# Mutating a nanobody against a HigA family antidote protein

The target is an addiction module antidote protein of the HigA family, from Pseudomonadota.

Target sequence: MSGSRTTTEDDGLLDNVHPGAILREDFLIGSDVPLEEVATGAGIARERLEALLACSAPVDANTDLRLARYFGISEGFFLGLQIDFDLEEERRAHGDELARIARRAA

Starting nanobody (VHH), numbered sequentially along the chain: EVQLVESGGGLVQPGGSLRLSCAASGFTFRVFDMYWVRQAPGKGLEWVSEISRIGGDTKYPQSVRGRFTISRDNAKNTLYLQMNSLRPEDTAVYYCAKENPYDEGRPPPVEDLVRGQGTLVTVSS

This is the structural model for those sequences.
């Protein structure tokens, strides 16, 4: 399981990707929308939006739904990125321990 | 700007193999699900394969399962399709496609995927 999240012809580990980086790189870059307008439009506190973009706060379900409504994207998109980020952080931190857990017999 | 450039198509005999490649740019490749879709002459678009953004899950329709293998190299921003045991009915233009975030909690229609210009695969004696 430890390499399945990067099952490409991978020659090494890429940096883990925080959902905040995706919001900035794939939704806001090239946009001239002021950050205050995004915060007001999505109903997200400016401080929280800034923390998300700085990759210092997680996406929760509330934030996911607000971003989905504001940008017109699928509910769960950003939350799914957060789940992937969290799982990969745990694998990197505790991979050996996790590998010792035996699969329960079906 | 999202760019997807497919390559590797050509003429092969039945039973042969081809490996398609798709070079991606203009987006953070490794965080989007990716797909291969195809369009046979006179037919609509057909989903052929899907690989999750983390690379762990792959999906195939019965028509290609066991013969086609999708893979990705997130370090090279490249998507691949290994096609084995090719049949005349596999003749089509094959497209690399990027996840459309506008799926509203269900799989996106193949028509809504951002895709490249395609690469022609012809399987004929």
């Amino acid at each position: 399981m430890s390499g399945s999240r990067t099952t490409t012809e991978d020659d090494g580990l890429l940096d883990n990707v925080h959902p905040g980086a995706i919001l900035r790189e794939d939704f806001l870059i090239g946009s001239d929308v002021p950050l205050e307008e995004v915060a007001t439009g999505a109903g997200i506190a400016r401080e929280r939006l800034e923390a998300l973009l700085a990759c210092s706060a997680p996406v929760d379900a509330n934030t996911d739904l607000r971003l989905a409504r504001y940008f017109g994207i699928s509910e769960g998109f950003f939350l799914g990125l957060q789940i992937d980020f969290d799982l990969e952080e745990e694998r990197r931190a505790h991979g050996d321990e996790l590998a010792r857990i035996a699969r329960r017999a079906a | 700007e999202v760019q997807l450039v497919e390559s590797g198509g050509g003429l092969v005999q039945p039973g042969g193999s081809l490996r398609l490649s798709c070079a991606a740019s203009g987006f953070t490749f490794r965080v989007f699900d990716m797909y291969w879709v195809r369009q046979a002459p006179g037919k609509g678009l057909e989903w052929v394969s899907e690989i999750s953004r983390i690379g762990g899950d792959t999906k195939y329709p019965q028509s290609v399962r066991g013969r086609f293998t999708i893979s990705r190299d997130n370090a090279k921003n490249t998507l691949y399709l290994q096609m084995n045991s090719l049949r005349p009915e596999d003749t089509a233009v094959y497209y690399c496609a990027k996840e459309n975030p506008y799926d509203e909690g269900r799989p996106p229609p193949v028509e809504d995927l951002v895709r490249g210009q395609g690469t022609l695969v012809t399987v004929s004696s």

All structures and binding effects described here come from computation, and none has been measured.

## 1. Mutant R53W

What happens when R53, in the binder's CDR2 loop, becomes tryptophan?

Result: Predicted binding is weaker, and the starting design remains the current lead. The mutation trades a flexible, positively charged side chain for a bulky aromatic one. Neither version is placed on the target with confidence, so the loss cannot be traced to a contact.

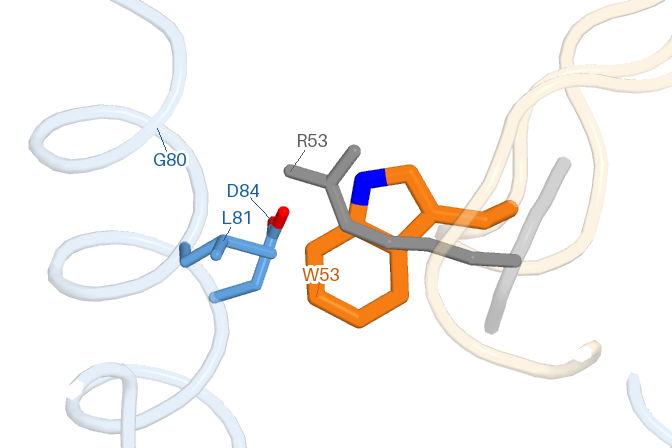
R53W with target G80, L81 and D84, showing the old side chain in gray, the new one in orange and target residues in blue. The close-ups each come from a single predicted structure, whose polar contacts are dashed; the text counts only contacts that most of the models share.

## 2. Mutant F32M, R53S

How does the binder fare with F32M in CDR1 and R53S in CDR2?

Result: The pair is disfavored by the calculation and is dropped. An aromatic ring gives way to a flexible thioether, while a long, charged side chain shrinks to a small hydroxyl-bearing one. The binding geometry is uncertain, and either mutation could be responsible.

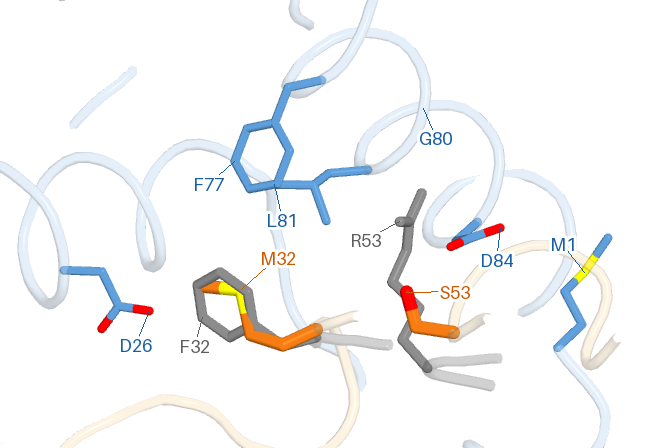
R53S and F32M with target D26, F77, G80, L81 and D84.

## 3. Mutant F32N

What does F32N do on its own in CDR1?

Result: This mutant is predicted to bind worse, so the binder keeps F32. Asparagine is smaller and much more polar than phenylalanine. The position may need a large hydrophobic group, although there is no dependable model of the complex to confirm it.

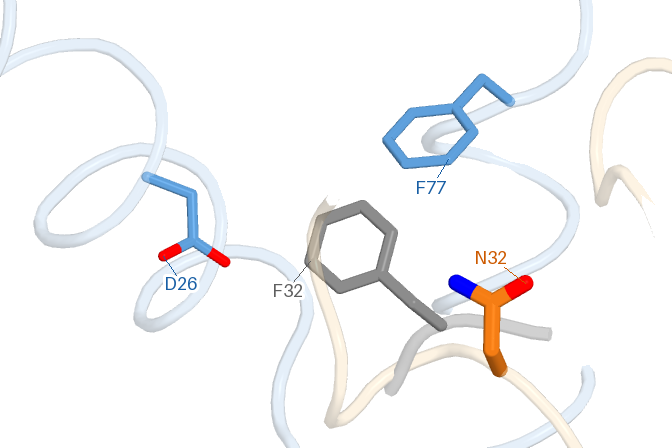
F32N with target D26 and F77.

## 4. Mutant I54G

Does removing a CDR2 side chain with I54G make a difference?

Result: The mutation is predicted to be harmless, but it brings no gain and is not kept. Glycine gives up a branched hydrophobic group and frees the backbone. The isoleucine seems to contribute little in this design, though its placement is unresolved.

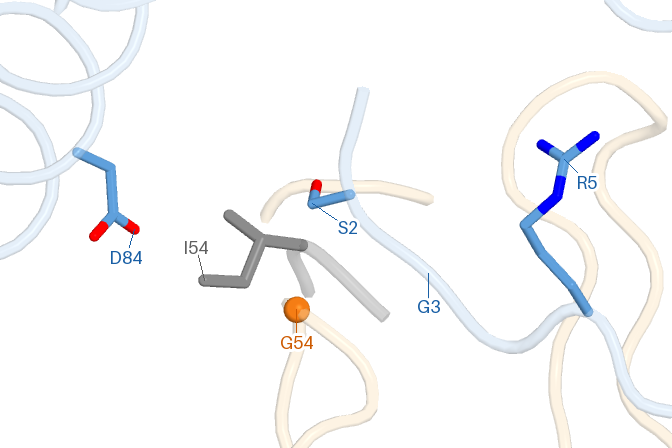
I54G with target S2, G3, R5 and D84.

## 5. Mutant P101H

What follows from P101H in the binder's CDR3?

Result: Predicted binding is about the same, and the current lead stands. Histidine releases the constraint that proline puts on the backbone and adds a polar ring. With neither design settling into a clear position, contacts offer no explanation.

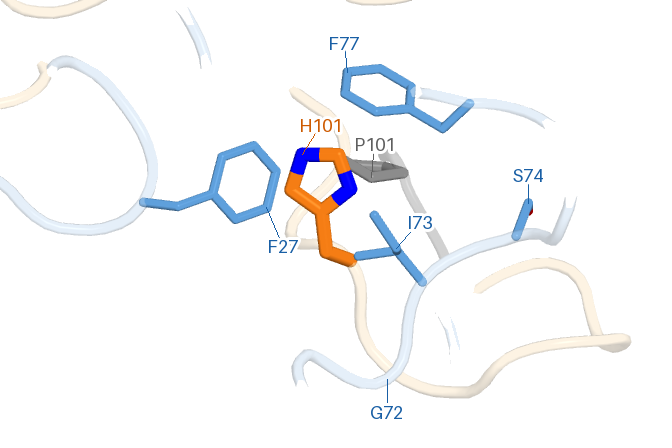
P101H with target F27, G72, I73, S74 and F77.

## 6. Mutant T28R

How does the calculation respond to T28R in CDR1?

Result: The mutation is predicted to be harmful and is set aside. Threonine holds a hydroxyl close to the backbone, whereas arginine carries a positive charge far from it. A compact side chain may suit this position better, but neither structure is reliable enough to show why.

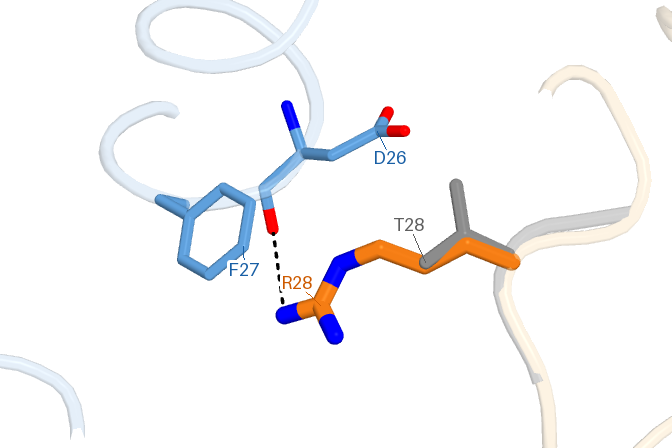
T28R with target D26 and F27, the old binder overlaid on the new pose.

## 7. Mutant T28R, I54L

What if T28R in CDR1 is combined with I54L in CDR2?

Result: Predicted binding is weaker than for the current lead, and neither mutation is retained. Leucine preserves the hydrophobic character of position 54 while moving its branch point. T28R is disfavored alone and could account for the loss, but the contacts remain uncertain.

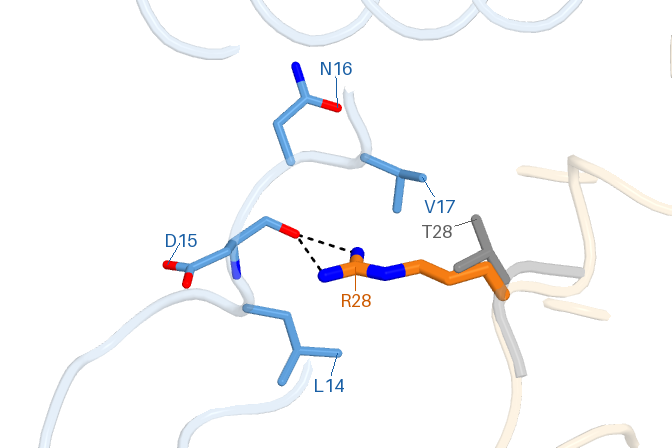
T28R with target L14, D15, N16 and V17, the old binder superimposed on the new pose.

## 8. Mutant G55N

What is the effect of adding an amide side chain to CDR2 with G55N?

Result: The calculation finds little difference, so G55 stays. In the mutant, binder N55 only grazes target R5, which lies in a loop. Such a marginal contact would plausibly add little.

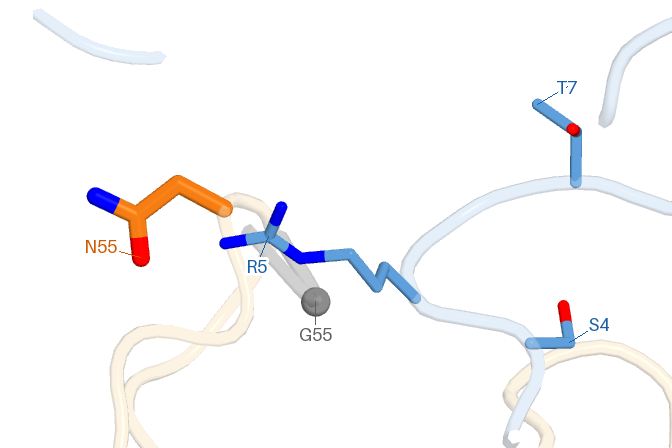
G55N with target S4, R5 and T7.

## 9. Mutant P101W

How does CDR3 take a large aromatic ring, introduced by P101W?

Result: The mutant is predicted to bind about as well as the current lead and is not adopted. Tryptophan, like histidine, makes no clear difference here. Because the binder's orientation is in doubt, this says little about what position 101 would tolerate in a well-formed interface.

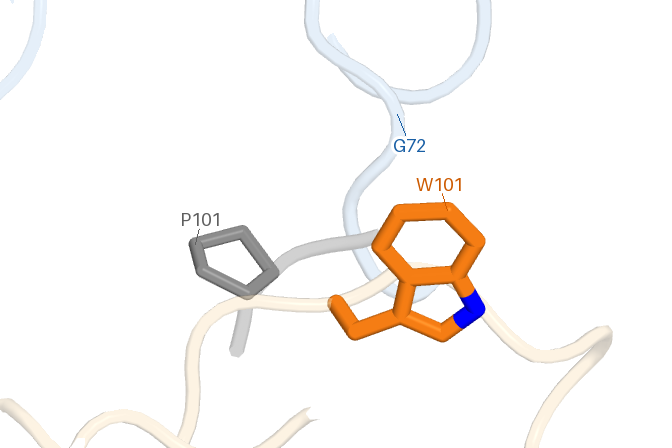
P101W with target G72, the old binder overlaid on the new pose.

## 10. Mutant V31W

What happens when V31W enlarges a hydrophobic side chain in CDR1?

Result: The calculation disfavors the mutation, and the current lead is unchanged. Tryptophan offers more nonpolar surface than valine but needs much more room. Crowding is a possible cause, though no trustworthy contacts are available to test the idea.

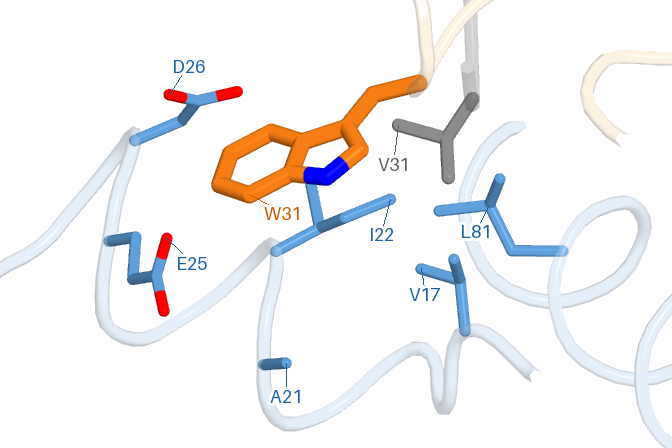
V31W with target V17, A21, I22, E25, D26 and L81.

## 11. Mutant G56S, Y102D

What comes of pairing G56S in CDR2 with Y102D in CDR3?

Result: The double mutant is predicted to bind worse and is discarded. Serine restricts a flexible backbone position, and aspartate replaces an aromatic ring with a short, negatively charged group. Their effects cannot be separated, and the model gives no firm placement for either.

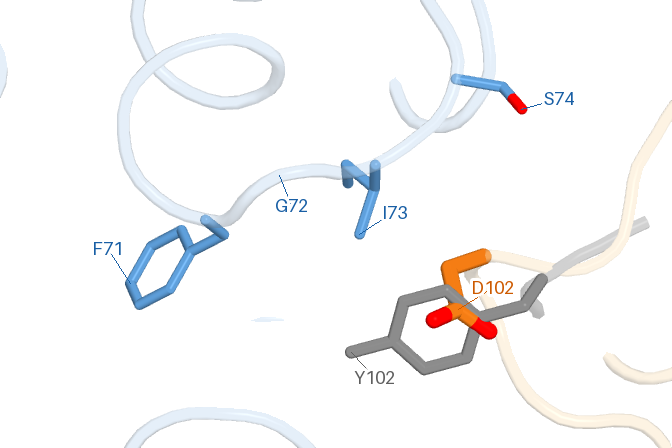
Y102D with target F71, G72, I73 and S74.

## 12. Mutant G55H, G56N

Does it matter if G55H and G56N replace neighboring glycines in CDR2?

Result: Predicted binding is essentially unchanged, and both glycines remain in the current lead. Binder H55 just brushes target R91, and binder N56 makes no lasting contact. As with G55N, the added polar groups appear to find little to hold.

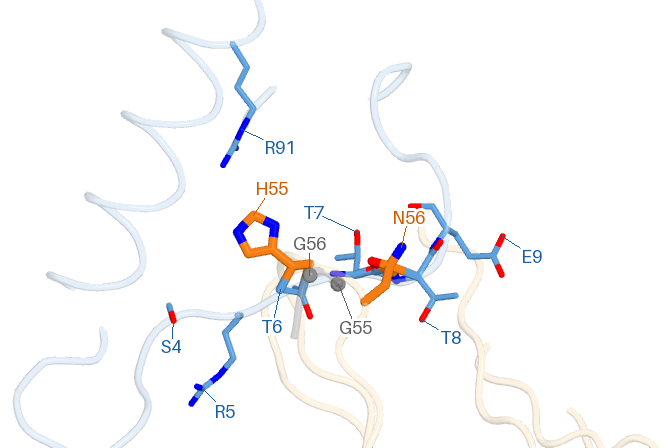
G55H and G56N with target S4, R5, T6, T7, T8, E9 and R91.

## 13. Mutant V31A

What happens when V31A shrinks a hydrophobic side chain in CDR1?

Result: Predicted binding is far stronger, and this mutant becomes the current lead. The valine version has no reliable placement, whereas binder A31 rests against I22 on a target helix.

Alanine is favored over valine, and valine over tryptophan, which suggests a tight space. A single methyl group may meet target I22 while letting the rest of the loop approach closely.

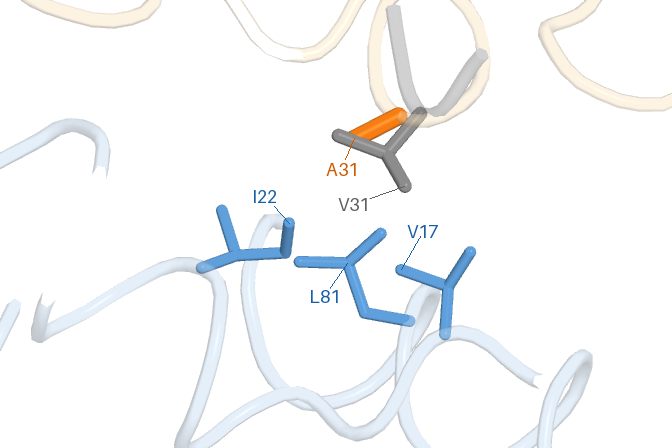
V31A with target V17, I22 and L81.

## 14. Mutant F27Y, I54K

With A31 in place, what do the binder mutations F27Y in CDR1 and I54K in CDR2 do?

Result: The pair is favored by the calculation, and both join the current lead. Binder residue 27 makes only glancing contact with target D26, with or without the hydroxyl. Binder K54 lies against target D84, as I54 does before the change.

A positive side chain plausibly suits that acidic neighbor better than a hydrocarbon does. However, no salt bridge from K54 is modelled, and neither mutation is tested alone, so the credit belongs to the pair.

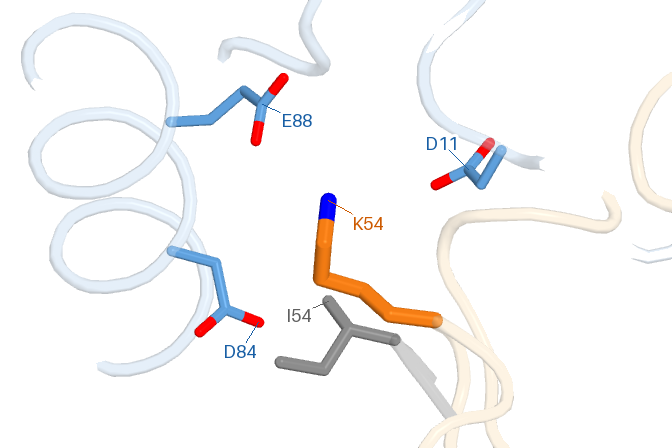
I54K with target D11, D84 and E88.

## 15. Mutant T28Y

How does the current lead respond to T28Y in CDR1?

Result: The mutant is predicted to bind far worse, so T28 is retained. Binder T28 sits against target I22 and hydrogen bonds to target D26 through both its backbone and its side chain. Y28 contacts target A21, I22 and E25, but the bonds to D26 are gone.

The binder also shifts. In CDR3, D103 gains packing against target I73, while P101 loses a backbone hydrogen bond to target S74. The bulky ring probably displaces the binder, and the new packing seems unable to repay the lost hydrogen bonds.

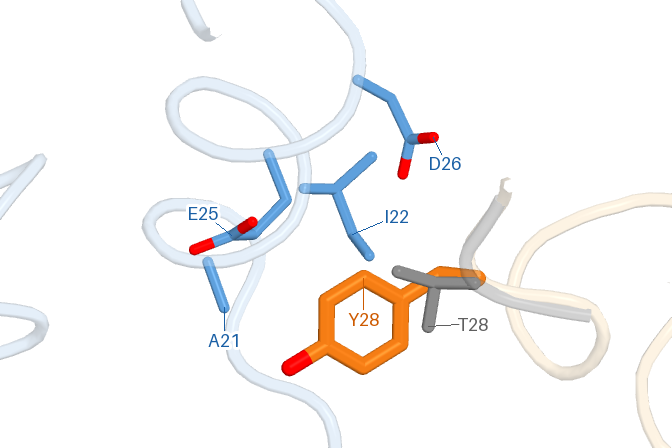
T28Y with target A21, I22, E25 and D26.

## 16. Mutant P109T

What does P109T do, farther along CDR3?

Result: The mutation is predicted to be helpful and is carried into the current lead. Neither proline nor threonine keeps in contact with the target, so contacts do not explain the gain. Replacing proline might let the loop adopt a more suitable shape, but that is conjecture.

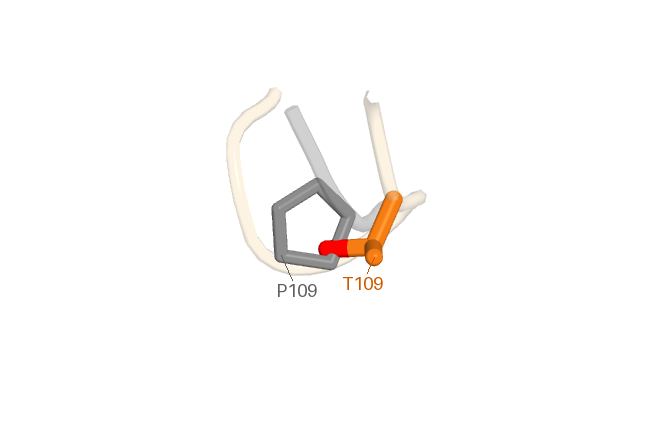
P109T, with no target residue near enough to be drawn.

## The best design and what the predictions favor

The best design overall carries F27Y, V31A, I54K and P109T. It is predicted to bind far better than the start, and its interface is modelled with confidence.

Final sequence: EVQLVESGGGLVQPGGSLRLSCAASGYTFRAFDMYWVRQAPGKGLEWVSEISRKGGDTKYPQSVRGRFTISRDNAKNTLYLQMNSLRPEDTAVYYCAKENPYDEGRPPTVEDLVRGQGTLVTVSS

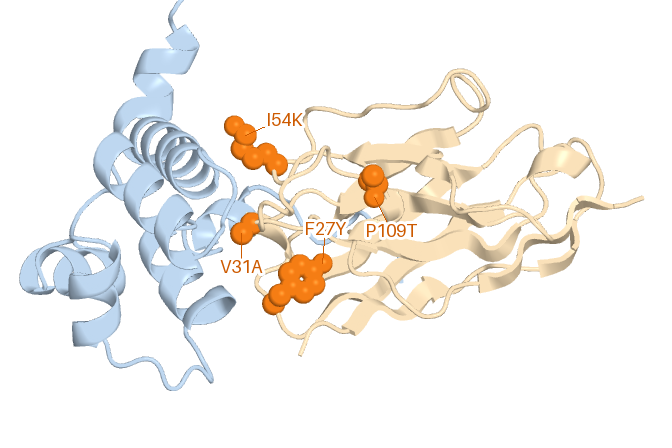
The whole final complex, with the target in pale blue, the binder in pale orange and the side chains that differ from the start as orange spheres.

In CDR1, the predictions favor compact residues against target I22: alanine at 31, and at 28 a threonine that also hydrogen bonds to target D26. Binder F32 supplies an aromatic ring against target D26, F27 and F77, which may explain why asparagine is disfavored there. Binder R30 hydrogen bonds to the backbone of target D15 and leans on target V17.

In CDR2, the predictions favor long, positive side chains near target D84. Binder R53 forms a salt bridge with it, hydrogen bonds to the backbone of target G80 and contacts target L81. Binder K54 also meets D84, though its own contribution is unproven. The polar side chains tried at 55 and 56 bring no predicted gain.

In CDR3, the modelled interface combines ring packing with backbone pairing. Binder P101 contacts target F27 and F77, and binder Y102 contacts target F27 and I73. The backbones of binder P101 and D103 hydrogen bond to those of target S74 and G72, respectively. Away from the contacts, threonine is favored over proline at 109.

The predictions argue against bulky side chains at binder positions 28 and 31, a small polar residue at 32, and giving up the arginine at 53. Aspartate at 102 is also suspect, although it is tested only alongside another mutation.